Scientist: The starting design is a nanobody directed at a GST N-terminal domain-containing protein.

Target sequence: MGFEHVEGTERGSVRLFALSTCGWCKRTRELLEELGVAYDYIYVDLLEGEERENVIEELKRWNPSLSFPTLVINDEEVVVGFDPLSIKSSLR

Starting nanobody sequence: EVQLVESGGGLVQPGGSLTLSCAASGFTISEYYVAWYRQAPGKKRELVAGIFSGDGTFYMDSVKGRFTISRDNAKNSVYLQMNSLRAEDTAVYYCAALASTDGDFDDYWGQGTLVTVSS

Predicted complex (target, then binder):
């Protein structure tokens, strides 16, 4: 799947869809690491071929706008954009 | 006891400047993610700017280029320098500190300081 894992406190499935050039995606990663949370991230703009197509299709199911960052928690909750309060709330 | 206390709010003319302070006691503010939020009358509380423990800073588009966040570890404080103030900046400003502890998150909020930008 191309997701990269970042070690931290396990708080369920935490997956970040991002772009490598996105400042708010970088800030979201910095916040998760401040909070010490284990998470996976993927830079969609660095993917190619079938892998990219599969990831974009999954992202559309969570966030039809295809905006970044998009954070998916426990395959249920979605936080769109840089939103520290919603991130904290969803990880509790 | 853990406290965050905001200060520095007041009445200012458009184009003016204010410096807000967020002083921490009972904990070391440099170990926390600290952010300023504001709430204007009749509006939702919104994020303004923040500073990570590693000194990274960010600004929401509405304030970028006009506001500067900084930290003074010796004074255990975070500051928001607000320049070129506009009427739309009128709000109660809150600082918040967020950290992770074993198995949980701690968040601390000040009580807020009012900024009024009016001719």
């Amino acid at each position: 799947m191309g997701f990269e894992h970042v070690e931290g406190t396990e708080r369920g499935s935490v997956r970040l869809f991002a772009l490598s050039t996105c400042g708010w995606c970088k800030r979201t990663r910095e916040l998760l690491e401040e909070l010490g949370v284990a998470y996976d991230y993927i830079y969609v703009d660095l993917l190619e071929g079938e892998e990219r197509e599969n990831v974009i299709e999954e992202l559309k199911r969570w966030n039809p706008s295809l905006s970044f960052p998009t954070l998916v928690i426990n395959d249920e909750e979605v936080v769109v954009g840089f939103d520290p309060l919603s991130i904290k709330s969803s990880l509790r | 006891e853990v406290q965050l206390v905001e200060s520095g709010g007041g009445l200012v003319q458009p184009g003016g400047s204010l410096t807000l302070s967020c002083a921490a006691s009972g904990f070391t503010i440099s170990e926390y993610y600290v952010a300023w939020y504001r709430q204007a009358p009749g509006k939702k509380r919104e994020l303004v700017a923040g500073i990570f423990s590693g000194d990274g800073t960010f600004y929401m588009d509405s304030v970028k280029g006009r506001f500067t966040i900084s930290r003074d570890n010796a004074k255990n404080s975070v500051y928001l320098q607000m320049n070129s103030l506009r009427a739309e900046d009128t709000a109660v400003y809150y600082c918040a500190a967020l950290a992770s502890t074993d198995g949980d998150f701690d968040d601390y909020w000040g009580q807020g300081t009012l900024v009024t930008v009016s001719s």

How does it sit on the target?

Colleague: All structures and binding outcomes here are computed, not measured. Numbering runs sequentially along each chain rather than by an antibody scheme.

The binder uses all three CDR loops and some framework. Its Tyr33 and Phe52 lie against the target helix carrying Leu31 and Glu34. Its Leu47, Phe58 and Met60 together cover target Trp24, Arg27, Phe82 and Pro84, while its framework residues Tyr37 and Trp109 meet target Leu85. CDR3 reaches from target Arg11 and Leu35 across to Lys88, Leu91 and Arg92.

Scientist: Call the best design so far the parent. What happens in the first trial, with the binder swap Tyr32Gly?

Colleague: Tyr32, in CDR1, only grazes target Glu34. The swap is predicted to diminish binding. No reliable pose emerges, so contacts cannot explain it, though a flexible glycine may loosen the loop.

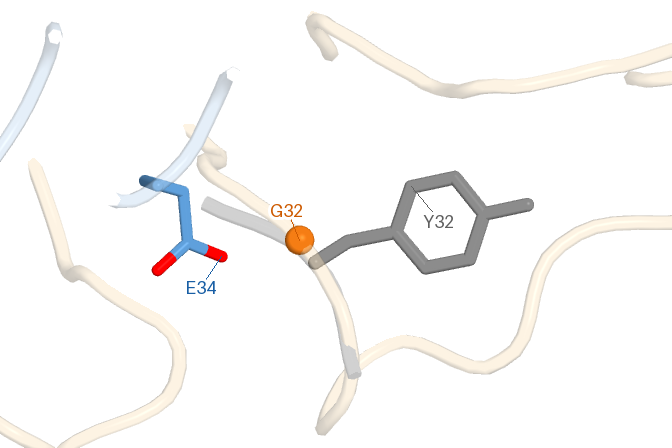
Tyr32Gly beside target Glu34, with the old side chain in gray, the new residue in orange and the target in blue. Throughout, dashed lines are the polar contacts of just the one model drawn; the text goes by what most predictions agree on, which may be fewer bonds.

Scientist: What about Asp104Trp?

Colleague: Asp104, in CDR3, forms a salt bridge with target Arg92. The variant is expected to be a weaker binder, and its placement is uncertain. Tryptophan removes the charge and adds considerable bulk, either of which could be responsible.

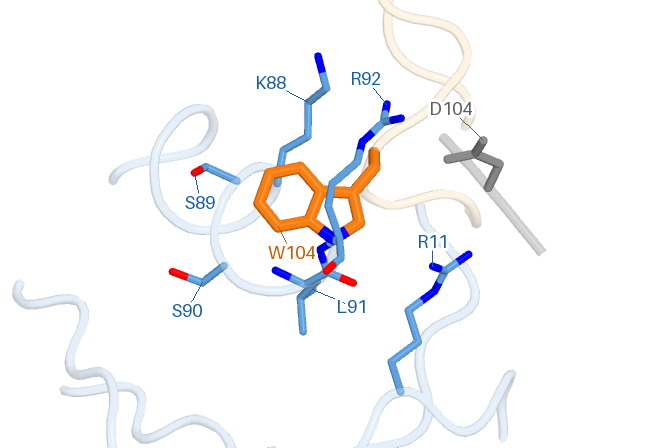
Asp104Trp laid onto the parent's pose, near target Arg11, Lys88, Leu91 and Arg92.

Scientist: And Ser53Ala?

Colleague: Ser53, in CDR2, hydrogen-bonds to target Glu34. Alanine there is predicted to diminish binding. There is no dependable structure to inspect, but alanine lacks the hydroxyl that donates to the carboxylate, a plausible cause.

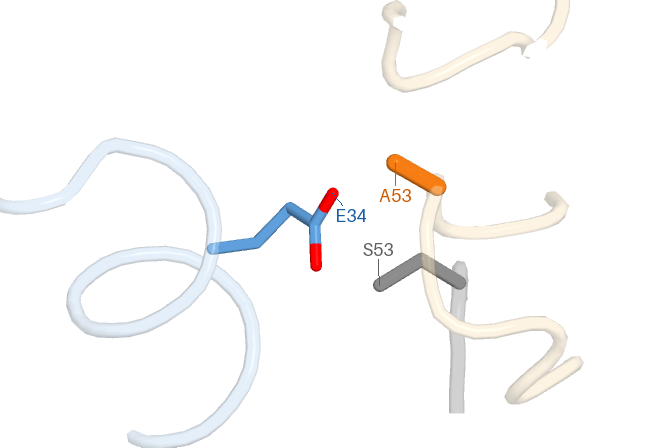
Ser53Ala next to target Glu34.

Scientist: How do Phe52Met and Ala99Val fare together?

Colleague: Phe52, in CDR2, rests against target Glu30, Leu31 and Glu34, while Ala99, in CDR3, just brushes target Leu35. This pair is expected to give a weaker binder, so the starting design remains the parent. The pose is unresolved. Flexible methionine may cover the helix less well than a flat ring, but the two effects cannot be separated.

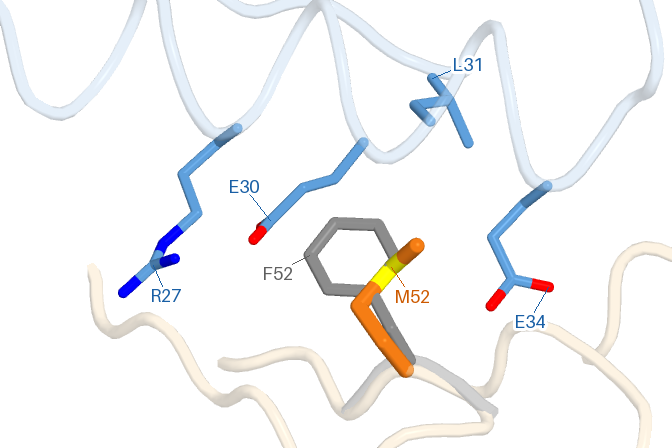
Phe52Met laid onto the parent's pose, with target Arg27, Glu30, Leu31 and Glu34.

Scientist: What does Tyr33Leu do?

Colleague: Tyr33, in CDR1, lies against target Leu31 and Glu34. The swap is predicted to boost binding greatly, and it is carried forward. The pose shifts: Leu33 touches target Glu34 and makes a backbone hydrogen bond to it, and binder Phe105 gains a backbone hydrogen bond to target Lys88. Perhaps tyrosine, with its projecting hydroxyl, keeps the binder from settling this way.

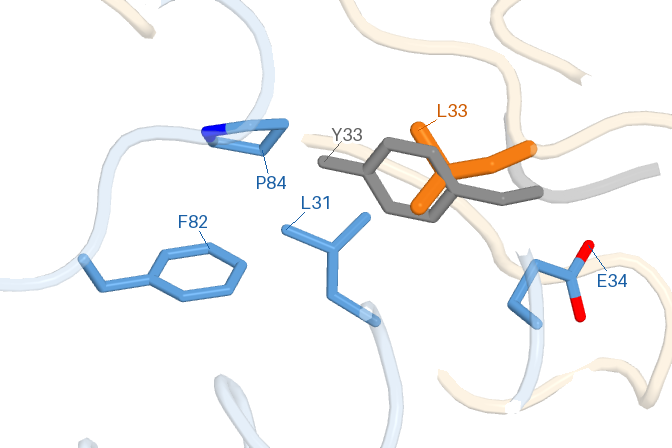
Tyr33Leu among target Leu31, Glu34, Phe82 and Pro84.

Scientist: What follows from Asp104Gly on that parent?

Colleague: In the shifted pose, binder Asp104 has no lasting contact with the target. The glycine variant is expected to be a weaker binder. Glycine finds no steady partner either, and the backbone bond from binder Phe105 to target Lys88 disappears. The effect may be indirect, through the shape of CDR3.

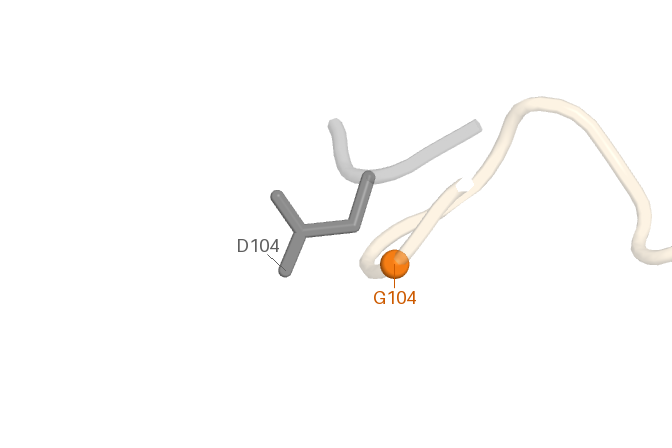
Asp104Gly, with no target residue near enough to draw.

Scientist: How about Asp107Glu?

Colleague: Asp107, in CDR3, leans on target Lys88 and forms a salt bridge with it. Glutamate is predicted to boost binding by a wide margin and joins Leu33 in the parent. It keeps both interactions and also reaches target Leu85.

Elsewhere, binder Leu33 meets target Pro84, binder Leu98 meets target Leu35, and binder Tyr37 hydrogen-bonds to target Asp83. Leu33 gives up its packing against target Glu34, and binder Phe105 its backbone bond to Lys88. The extra methylene probably lets the charges stay paired while neighboring surfaces fit better.

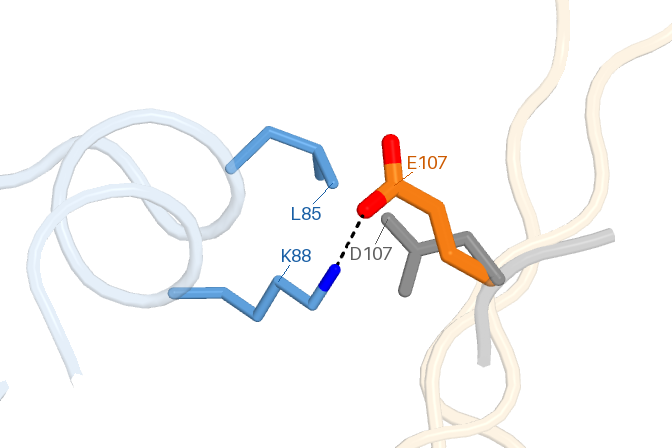
Asp107Glu with target Leu85 and Lys88.

Scientist: What comes of Phe52Trp?

Colleague: Binder Phe52 still covers target Glu30, Leu31 and Glu34. With tryptophan, the design is expected to be a weaker binder. The new ring contacts target Leu31 and Phe82, and binder Ala96 picks up target Leu85, but binder Leu33 and Ser53 both lose backbone hydrogen bonds to Glu34. The larger ring seems to disturb how the loops sit on the helix.

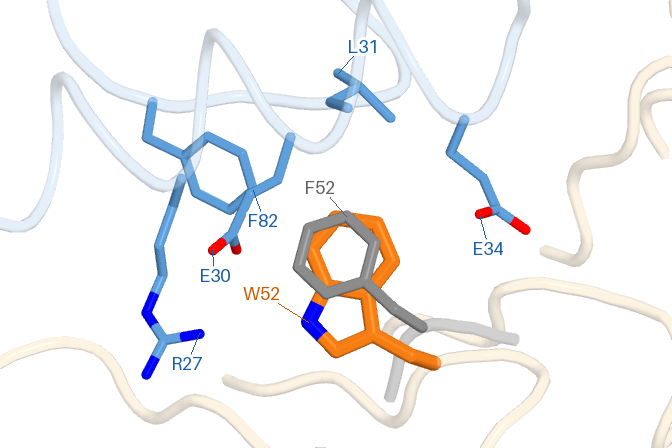
Phe52Trp among target Arg27, Glu30, Leu31, Glu34 and Phe82.

Scientist: And Thr57Lys combined with Glu107Asp?

Colleague: Thr57, in CDR2, has a backbone hydrogen bond to target Arg27. Binder Glu107 touches target Leu85 and pairs with Lys88. Together the swaps are predicted to diminish binding.

Lys57 retains the backbone bond, and Asp107 keeps the salt bridge but loses Leu85. Binder Leu33 trades target Pro84 for Glu34, binder Leu98 leaves target Leu35, and binder Gly103 loses a backbone bond to target Arg11. The earlier Asp107Glu trial points to the shorter acid as the likely cause, leaving lysine's own effect unknown.

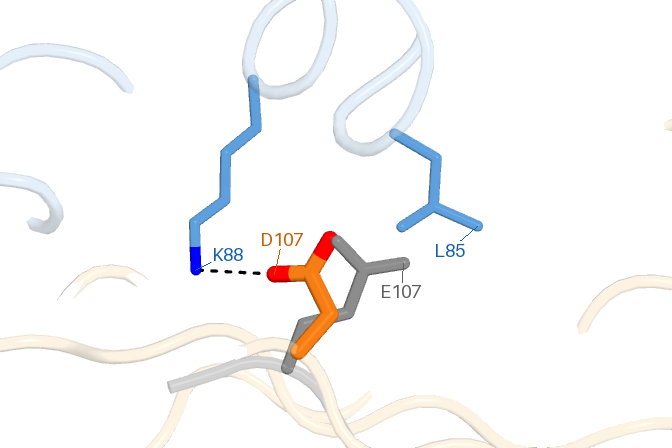
Glu107Asp beside target Leu85 and Lys88.

Scientist: What happens with Phe105Trp?

Colleague: Phe105, in CDR3, nestles among target Arg11, Leu35, Val37, Lys88 and Leu91. A weaker binder is expected from this swap. Tryptophan keeps those contacts except Val37. Binder Asp104 gains a backbone bond to Arg11, while binder Leu33 comes off target Pro84. The site may suit a single ring better than a wider indole.

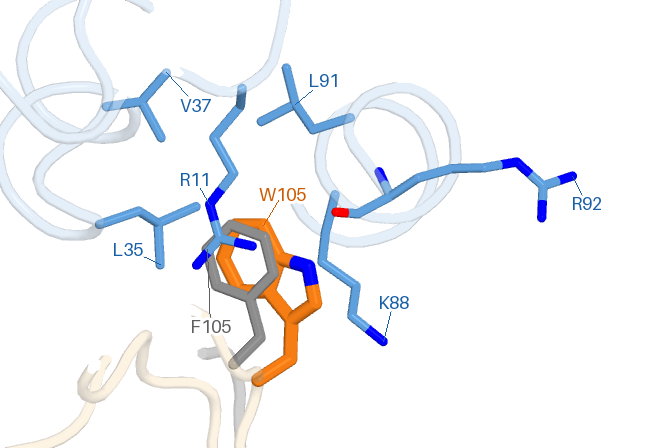
Phe105Trp with target Arg11, Leu35, Val37, Lys88, Leu91 and Arg92.

Scientist: How does Glu107Thr compare with the parent?

Colleague: Binder Glu107 spans target Leu85 and Lys88, bridging to the lysine's charge. Threonine is predicted to diminish binding sharply. It scarcely reaches either residue. Binder Leu98 moves from target Leu35 to Pro84, binder Leu33 shifts its packing from Pro84 to target Glu34, and binder Ser100 loses its hydrogen bond to the Leu35 backbone. Losing both reach and charge probably unsettles the wider interface.

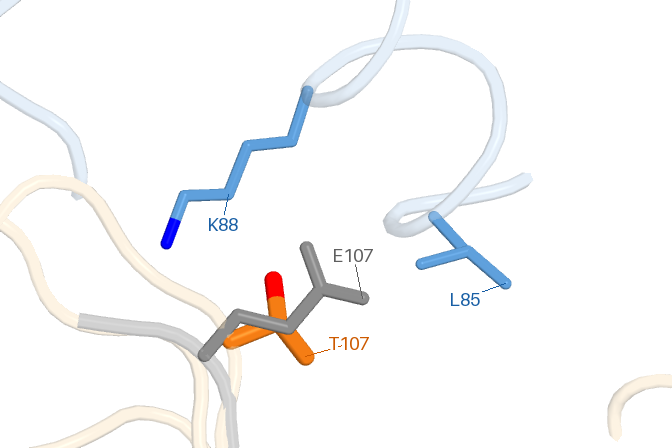
Glu107Thr near target Leu85 and Lys88.

Scientist: And Leu98Ser?

Colleague: Leu98, in CDR3, sits against target Leu35 and Lys88. This variant is expected to be a much weaker binder. Serine hydrogen-bonds to Lys88, and binder Asp104 gains a salt bridge with target Arg11. However, binder Tyr37 loses hydrogen bonds to target Asp83 and the Leu85 backbone, and binder Leu33 again exchanges target Pro84 for Glu34. The new polar contacts apparently cannot replace leucine's nonpolar bulk.

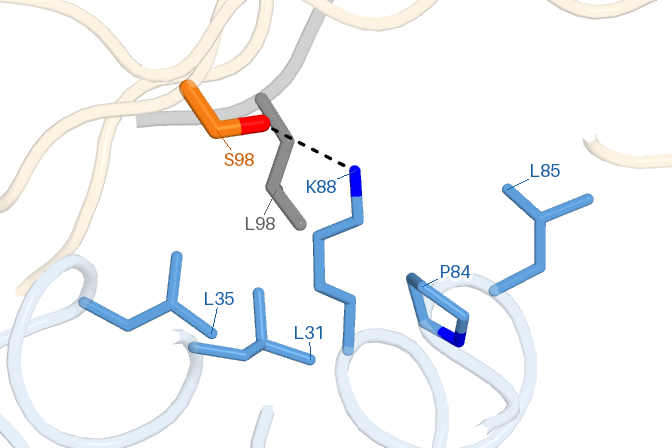
Leu98Ser among target Leu31, Leu35, Pro84, Leu85 and Lys88.

Scientist: What does Glu107Gln do?

Colleague: It replaces the binder glutamate that touches target Leu85 and forms the salt bridge with Lys88. The swap is predicted to diminish binding greatly. Glutamine still lies against Lys88 and hydrogen-bonds to it, but the salt bridge and Leu85 contact are gone. Since glutamine is nearly the same size as glutamate, this suggests that length is not enough without charge.

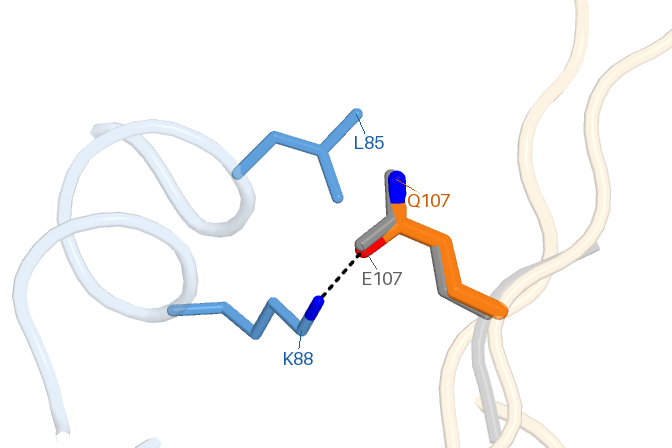
Glu107Gln with target Leu85 and Lys88.

Scientist: What about Asp104Gly together with Glu107Thr?

Colleague: In this parent, binder Asp104 skims target Arg11, and binder Glu107 engages target Leu85 and Lys88. The combination is expected to be a far weaker binder. Gly104 has no stable contact, Thr107 offers only a hydrogen bond to Lys88, and binder Gly103 loses its backbone bond to Arg11. Glu107Thr is very costly alone, so it could account for much of this.

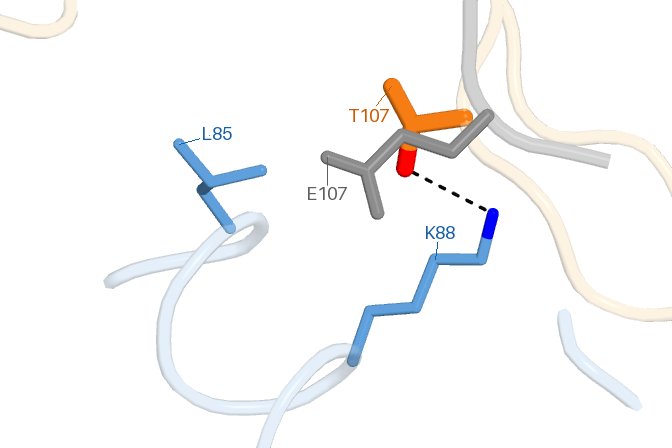
Glu107Thr in the double variant, beside target Leu85 and Lys88.

Scientist: And Leu33Phe together with Asp104Gly?

Colleague: Binder Leu33 touches target Pro84 and has a backbone bond to Glu34, while binder Asp104 only grazes target Arg11. The pair is predicted to boost binding, and both swaps enter the parent.

Phe33 keeps the backbone bond and lies across target Leu31, Glu34 and Pro84. Binder Gly104 and Thr101 make backbone bonds to Arg11, replacing the one from Gly103, although binder Tyr37 loses its hydrogen bonds to target Asp83 and Leu85. A ring without a hydroxyl may fill the space well, and glycine may let CDR3 turn toward Arg11. Neither swap is tested alone on this parent, so neither gets sole credit.

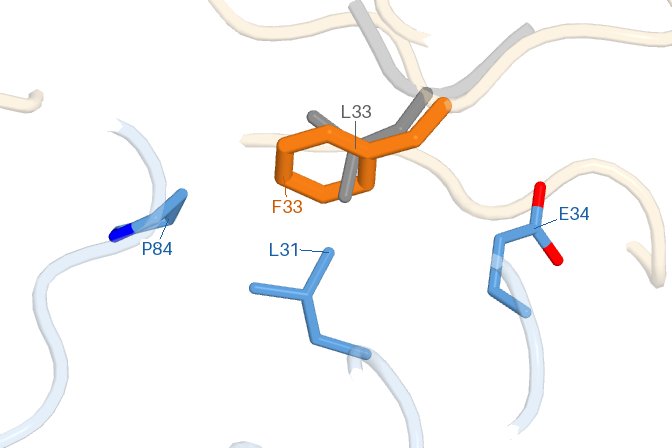
Leu33Phe with target Leu31, Glu34 and Pro84.

Scientist: How does Phe105Pro fare?

Colleague: Binder Phe105 now contacts target Arg11, Leu35, Lys88 and Leu91. Proline is predicted to diminish binding severely, and the variant cannot be placed with confidence. Proline removes the aromatic ring and constrains the backbone, so both packing and loop shape may suffer.

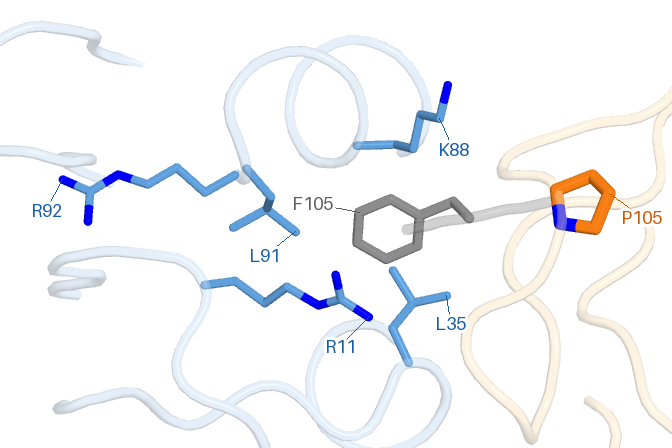
Phe105Pro laid onto the parent's pose, with target Arg11, Leu35, Lys88, Leu91 and Arg92.

Scientist: Which design is best overall?

Colleague: The one carrying Tyr33Phe, Asp104Gly and Asp107Glu relative to the start. It is expected to be a much stronger binder than the starting design, and its interface is modelled with confidence.

Its sequence is: EVQLVESGGGLVQPGGSLTLSCAASGFTISEYFVAWYRQAPGKKRELVAGIFSGDGTFYMDSVKGRFTISRDNAKNSVYLQMNSLRAEDTAVYYCAALASTDGGFDEYWGQGTLVTVSS

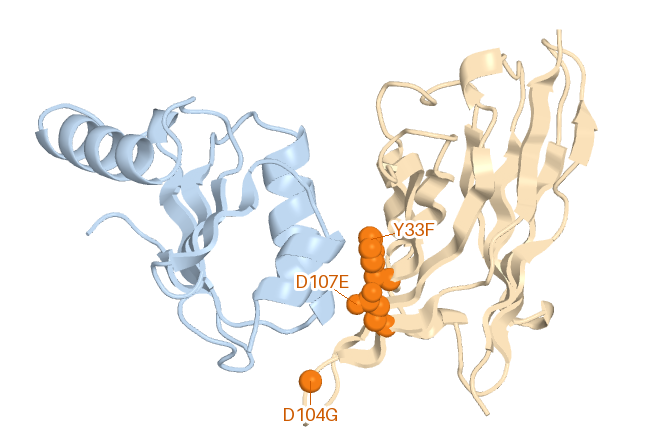
The whole final complex, with the target pale blue, the binder pale orange and the side chains that differ from the start as orange spheres.

Scientist: So what does this target want from a binder?

Colleague: The predictions favor close nonpolar packing anchored by a well-placed charge. Binder position 107 does best as glutamate, which has both the reach and the charge for target Lys88. Leucine at binder 98 and phenylalanine at 105 suit the surface around target Leu35 and Lys88.

Against target Leu31 and Glu34, they favor phenylalanine at binder 52, a serine hydroxyl at 53, and a nonpolar side chain rather than tyrosine at 33. The best combination pairs binder Phe33 with Gly104, though that glycine alone is unfavorable in an earlier parent. Binder Tyr37, Leu47, Phe58, Met60 and Trp109 supply further packing, but no trial varies them.

The predictions argue against shortening or neutralizing binder 107, putting serine at 98, or using tryptophan at 52, 104 or 105. They also disfavor glycine at 32 and, especially, proline at 105.